# Designing a minibinder for molybdopterin converting factor

How can a helical protein grip a surface that mixes acidic side chains, small hydrophobic ones and exposed backbone? That is the problem posed by this site on molybdopterin converting factor from Gammaproteobacteria. Every structure and binding effect described here, however believable, is a prediction and has not been measured.

Target sequence: MNDDLANITLEANGALIDHLGETAEIAMGPPYTVERVRGVAAERWPAAVGLISQSACARGDALLADDDEVTDGETIVLVPPVSGG

Starting binder, 92 residues: SREEEYDIMRRLLDEYIRKVLEAHRDGRLTEEVIERLHKELRKQFSKHFKSRKHRRFIRNFKLQVKRYVENGNIDDLEEDMKAFLEEFMRSQ

Backbone model:
Amino acid sequence: MNDDLANITLEANGALIDHLGETAEIAMGPPYTVERVRGVAAERWPAAVGLISQSACARGDALLADDDEVTDGETIVLVPPVSGG
Amino acid sequence: SREEEYDIMRRLLDEYIRKVLEAHRDGRLTEEVIERLHKELRKQFSKHFKSRKHRRFIRNFKLQVKRYVENGNIDDLEEDMKAFLEEFMRSQ
């Protein structure tokens, strides 16, 4: 059961840094998708759920689609919209 | 001063965005073009600012451009850039 967890590093940008710090780690079970990354992050940082849910995700310089797969040990960049608060 | 910092950052970002929008309007805005324009922006930015926060802001801004292109709202970028910059200035 616990062997199914992927450890993902999130790189925060913009206003997300006030919530997550510059980087943070999550553990997630399947499905191993970008959409699930946002879901797990939103559960961990509920005060930032709006920003997280509206953020794009990137691998390096490439934006990812919601159904793109993520893998254990990977870094995913969160790219939030402007935050008015 | 923070006003001088804002003015410098604003001028560099305005020039970058103008080039991005021009390329987009002409149907030339490829990932290669975005990367080339960003490299120039980063070079000019580094002449004035050396902090990790400034470098991170500039890196994030490249991803923002890609997001606006993918979402089809690139024309909103110019106004939203001002908001991103103001947000960054408040966080320092």

Substitutions are always in the binder. Each variant is built on and compared with the template, the best design so far.

## Variant 1

What does R59A, in helix 3, do? It is predicted to be deleterious. Arg59 forms a salt bridge with the target's Glu11, whereas alanine makes no lasting contact. The lost charge pair probably explains the result.

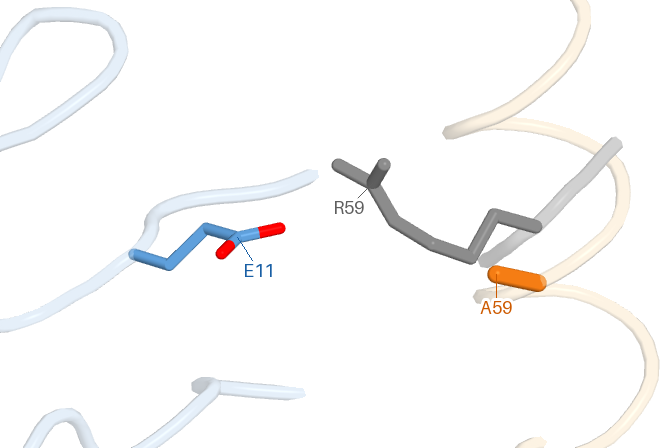
R59A beside the target's Glu11, with the old side chain gray, the new one orange and target residues blue. Only one of the repeated predictions is pictured each time, with dashes for its possible hydrogen bonds; a bond that most other predictions lack is treated as absent in the text.

## Variant 2

How do R56L and F84L fare together? The calculation disfavors them. In helix 3, Arg56 pairs with the target's Glu11 and Glu22 and hydrogen-bonds to the backbone of Ala12 and Glu22. Leucine can do neither, and only grazes the target. In helix 4, Phe84 rests on the target's Pro81 and Val82, contacts that leucine loses. Either loss could be responsible.

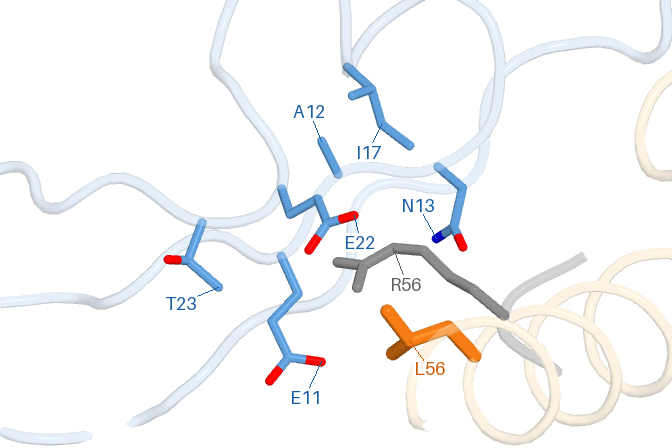
R56L near the target's Glu11, Ala12, Asn13 and Glu22.

## Variant 3

What follows from K53R and N60Y, both in helix 3? They are predicted to be beneficial. Position 53 has no steady contact before or after. Asn60 touches only the target's Asn13, while the larger tyrosine also reaches Val79 and Pro80. That added packing is the likelier cause, although neither substitution is tested alone. Both enter the template.

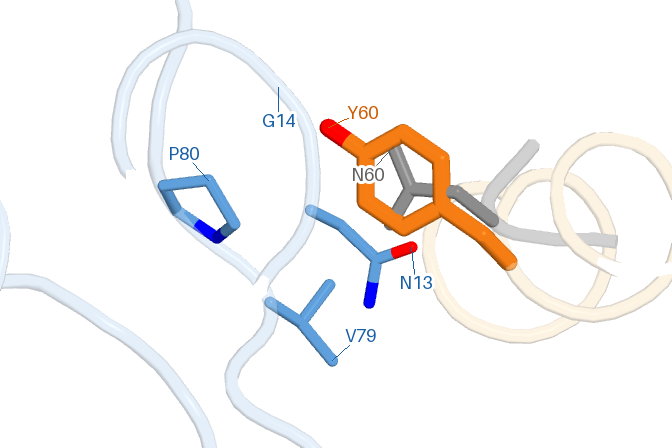
N60Y with the target's Asn13, Gly14, Val79 and Pro80.

## Variant 4

What happens with R67T and E70H, further along helix 3? This pair is disfavored by the calculation. Arg67 lies against the target's Pro81, but the short threonine meets the target's Leu63 instead. Position 70 just brushes that leucine with either side chain. Reduced reach at 67 may be the cost.

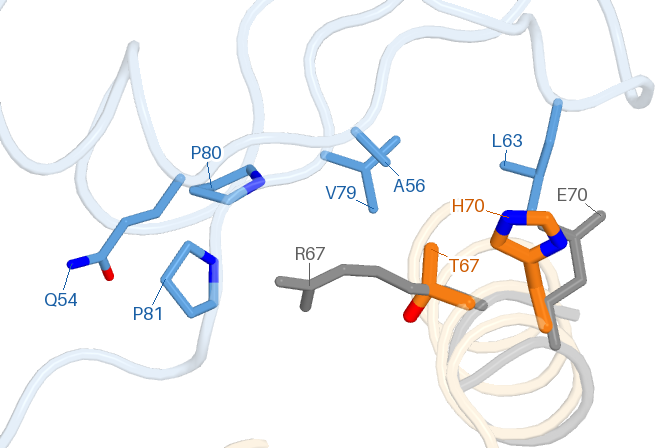
R67T and E70H near the target's Leu63 and Pro81.

## Variant 5

How does helix 3 respond to K62I and K66V? The predicted effect is deleterious. Lys62 forms a salt bridge with the target's Asp61, and Lys66 hydrogen-bonds to that residue's backbone. The replacements still pack on the target's Asp61 and Leu63, respectively, but lose both polar bonds. Packing alone seems a poor exchange beside this acidic loop.

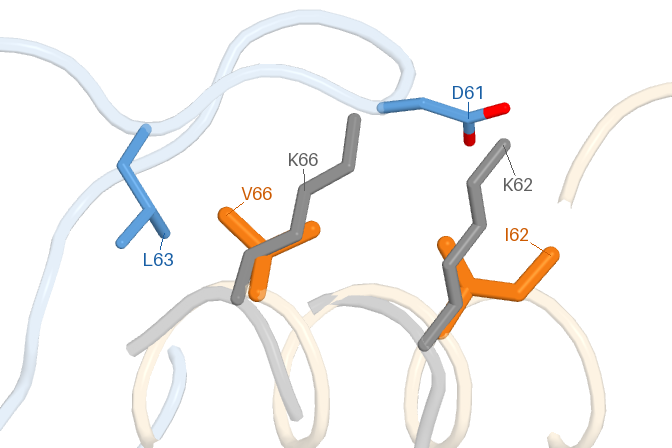
K62I and K66V beside the target's Asp61 and Leu63.

## Variant 6

What about S91Q, at the end of helix 4? The calculation favors it. Serine has no stable contact, whereas glutamine packs against the target's Ile17 and hydrogen-bonds to Asp18 and the Gly14 backbone. The binder's Arg90 also gains a salt bridge with Asp18. A longer side chain with an amide tip apparently anchors the helix end, and Gln91 joins the template.

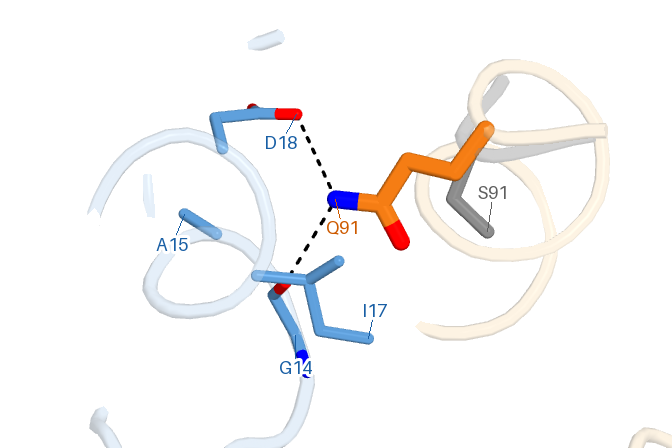
S91Q with the target's Gly14, Ile17 and Asp18.

## Variant 7

What does Y60K do? It is predicted to be strongly deleterious. In the template, Tyr60 covers the target's Asn13, Gly14, Val79 and Pro80. With lysine, no reliable bound arrangement emerges, so new contacts cannot be described. A flexible, charged chain presumably suits this largely uncharged patch less well than a broad ring or the original neutral asparagine.

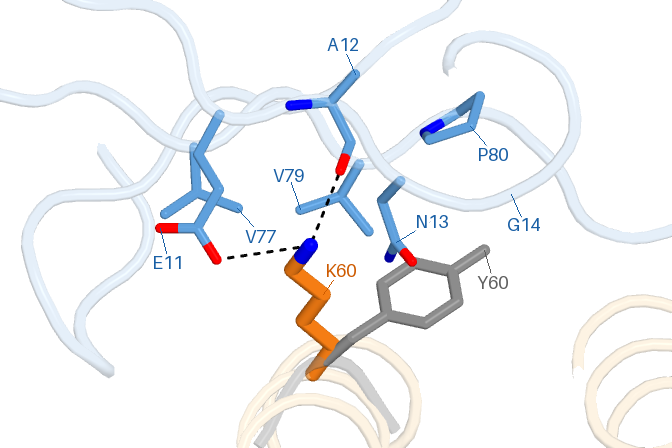
Y60K near the target's Asn13, Gly14, Val79 and Pro80.

## Variant 8

How do Q64E in helix 3 and A83I in helix 4 combine? They are favored by the calculation. Isoleucine packs on the target's Val82, which alanine only skims. Glu64 keeps glutamine's contact with the target's Val79 but loses its hydrogen bond to the Pro80 backbone. The binder's Arg67 now supplies that bond and also packs on Val79, while Tyr60 trades the target's Val79 and Pro80 for Val77. Fuller hydrophobic contact and this rearrangement may both contribute. The template takes both substitutions.

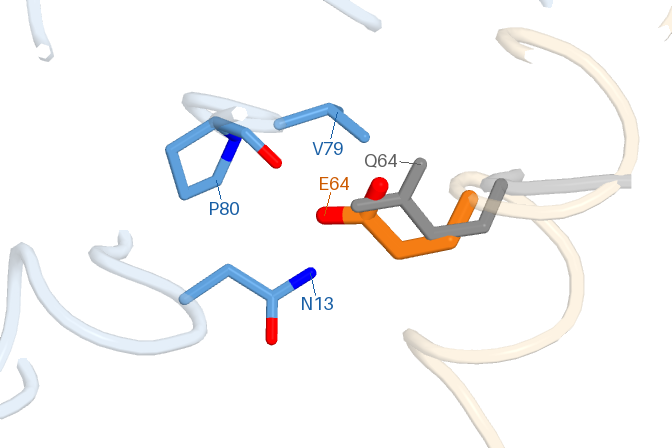
Q64E near the target's Asn13, Val79 and Pro80.

## Variant 9

What is the effect of R42K, in helix 2? It is predicted to be neutral. The positive charge is conserved, and neither side chain steadily touches the target. The template keeps Arg42.

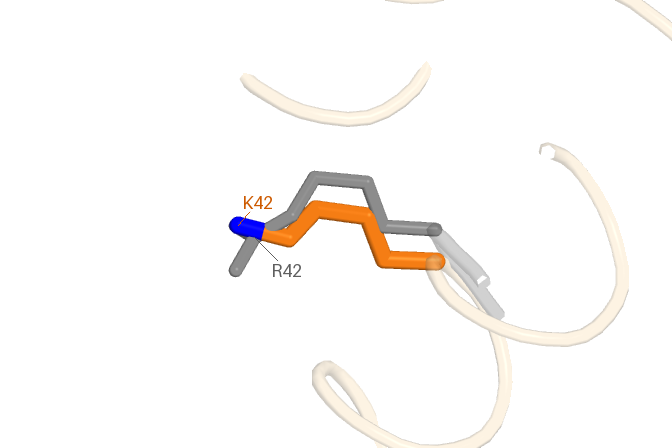
R42K, with no target residue near enough to draw.

## Variant 10

What comes of E64D with Q91R? The calculation strongly disfavors the combination. Aspartate, one carbon shorter than glutamate, barely reaches the target's Val79. Arg91 retains the bond to the target's Gly14 backbone and forms a salt bridge with Asp18, but gives up glutamine's packing on Ile17 and Asp18. The binder's Arg67 and Phe84 also leave the target's Pro81. A new charge pair does not appear to repay so much lost packing.

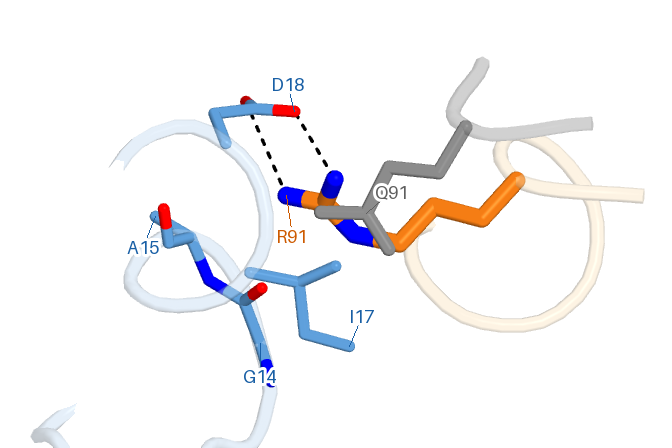
Q91R with the target's Gly14, Ile17 and Asp18.

## Variant 11

How do R56N and R67I fare? They are predicted to be highly deleterious. Asn56 keeps none of arginine's contacts with the target's Glu11, Ala12 and Glu22. Ile67 packs on the target's Ala56, Leu63 and Val79, but loses Pro81 and cannot hydrogen-bond to the Pro80 backbone. Both arginines seem useful for combining reach with hydrogen-bond donors, though their shares cannot be separated here.

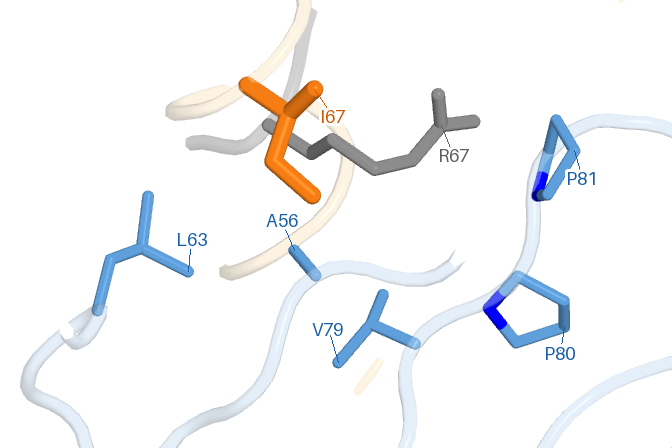
R67I among the target's Ala56, Leu63, Val79, Pro80 and Pro81.

## Variant 12

And if R56N is paired with K82D? This variant is heavily disfavored by the calculation. Asn56 again has no firm contact, and although the binder's Arg59 and Tyr60 bond to the target's Glu11, they do not rescue it. Position 82, in helix 4, makes no steady contact either way. Losing Arg56 is the likelier cause, but adding negative charge near an acidic target could also matter.

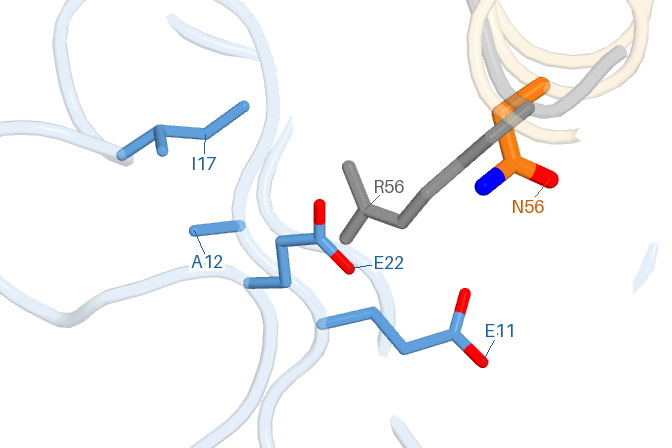
R56N near the target's Glu11, Ala12 and Glu22.

## Variant 13

What do R42K and H48E do in helix 2? Their predicted effect is neutral. Neither position engages the target before or after. Elsewhere, the target's Glu11 exchanges its salt bridge with the binder's Arg56 for a hydrogen bond with Tyr60. The template is unchanged.

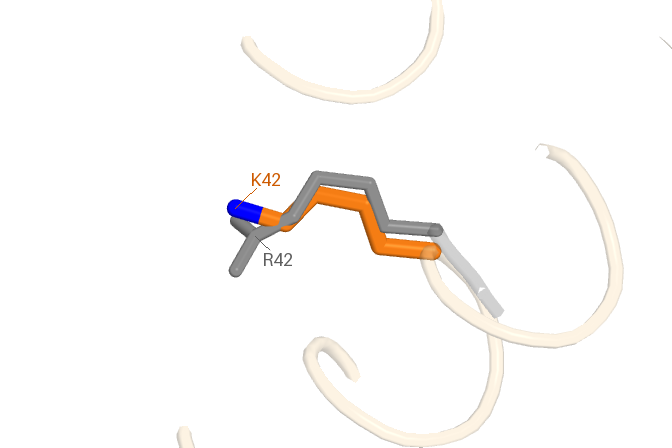
R42K, with no target residue within drawing distance.

## Variant 14

What happens with L63R and R67K? The calculation strongly disfavors them. The binder's Leu63 sits among the target's Ala58, Asp61, Val77 and Val79, with Arg67 on the adjoining surface. The variant cannot be placed on the target with confidence. Forcing a charge into this mostly hydrophobic spot is a plausible cause, though the lysine may contribute.

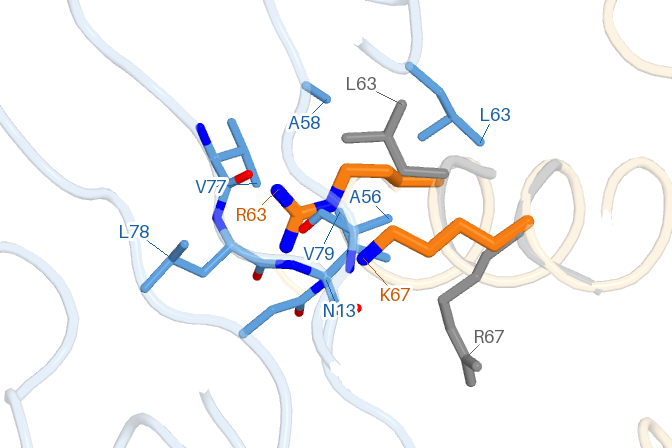
L63R and R67K, laid onto the template's pose, near the target's Ala56, Ala58, Val77 and Val79.

## Variant 15

What results from Y68P and I83L? The pair is predicted to be very deleterious. Tyr68 has only a glancing contact with the target's Val82 and proline has none, but proline may distort helix 3 because it lacks a backbone NH. Leu83 merely brushes the target's Val82 and Ser83, losing isoleucine's packing. Helix strain, poorer fit or both could be responsible.

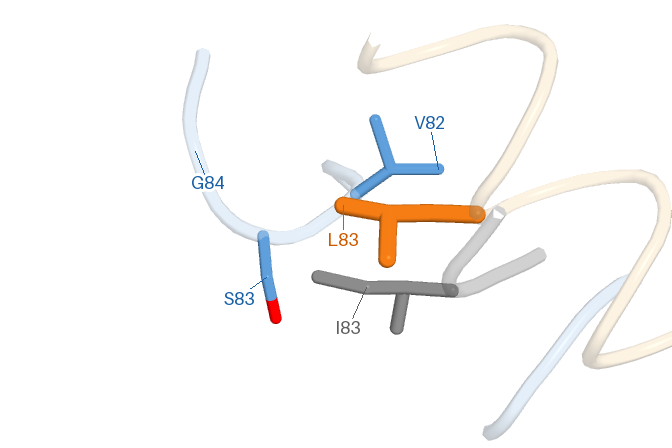
I83L beside the target's Val82 and Ser83.

## Variant 16

What does E78R, in helix 4, change? It is predicted to be neutral. Neither residue has a lasting target contact, which probably explains why reversing the charge matters so little. Glu78 stays.

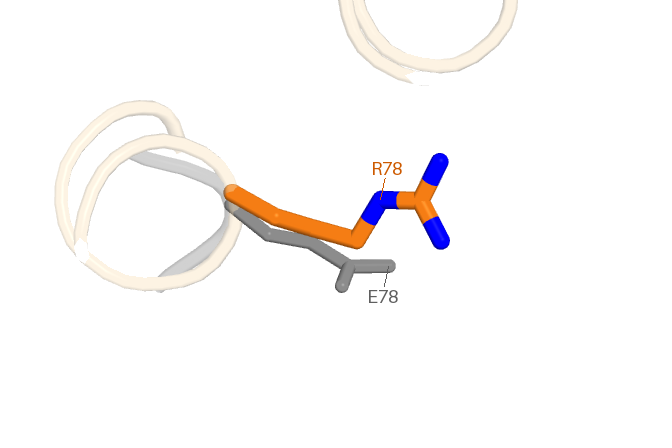
E78R, with no target residue close enough to show.

## Variant 17

How do L63N and Q91I fare? They are strongly disfavored by the calculation, which yields no trustworthy complex. Asparagine brings a polar group to leucine's seat by the target's Val77 and Val79. Isoleucine cannot make Gln91's hydrogen bonds to the target's Gly14 and Asp18. Either mismatch could account for the result.

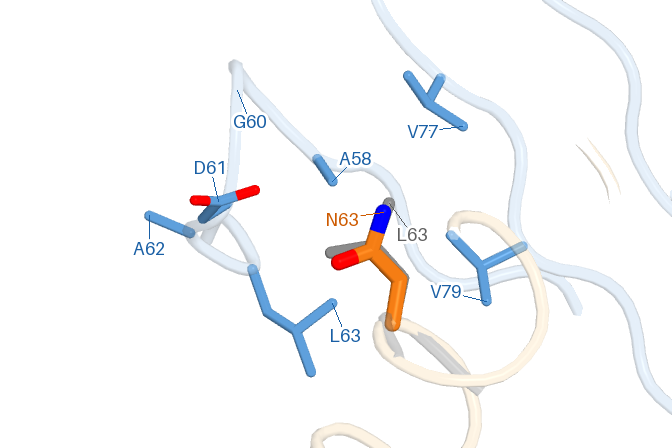
L63N, laid onto the template's pose, near the target's Ala58, Asp61, Val77 and Val79.

## The best design

Variant 8 is the best overall, carrying K53R, N60Y, Q64E, A83I and S91Q. The calculation favors it far above the starting binder and models its interface with confidence.

Final sequence: SREEEYDIMRRLLDEYIRKVLEAHRDGRLTEEVIERLHKELRKQFSKHFKSRRHRRFIRYFKLEVKRYVENGNIDDLEEDMKIFLEEFMRQQ

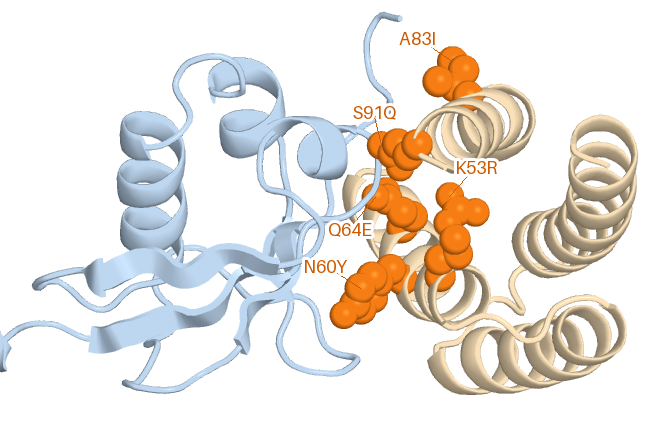
The final complex, with the target pale blue, the binder pale orange and side chains that differ from the start as orange spheres.

## What this target wants

The predictions favor a hydrophobic center with long polar side chains around it, carried on helices 3 and 4. At the center, they favor the binder's Leu63 and an aromatic Tyr60 against the target's Val77 region, with Ile83 and Phe84 on the target's Val82. Glutamate at 64 reaches the target's Val79, which aspartate scarcely does.

Around the edge, they favor the binder's Arg56 at the target's Glu11 and Glu22, Lys62 and Lys66 at Asp61, Arg67 at the Pro80 backbone, and Gln91 at Gly14, Ile17 and Asp18. Arg59 also appears worth keeping, although its salt bridge comes and goes. Only positions 59, 60 and 91 among these are tested singly, so the rest is less certain.

The predictions argue against lysine at 60, polar or charged residues at 63, shortening the contacting arginines and lysines, and proline in helix 3. The substitutions tried at 42, 48 and 78, which lack steady target contacts in the final design, make little predicted difference.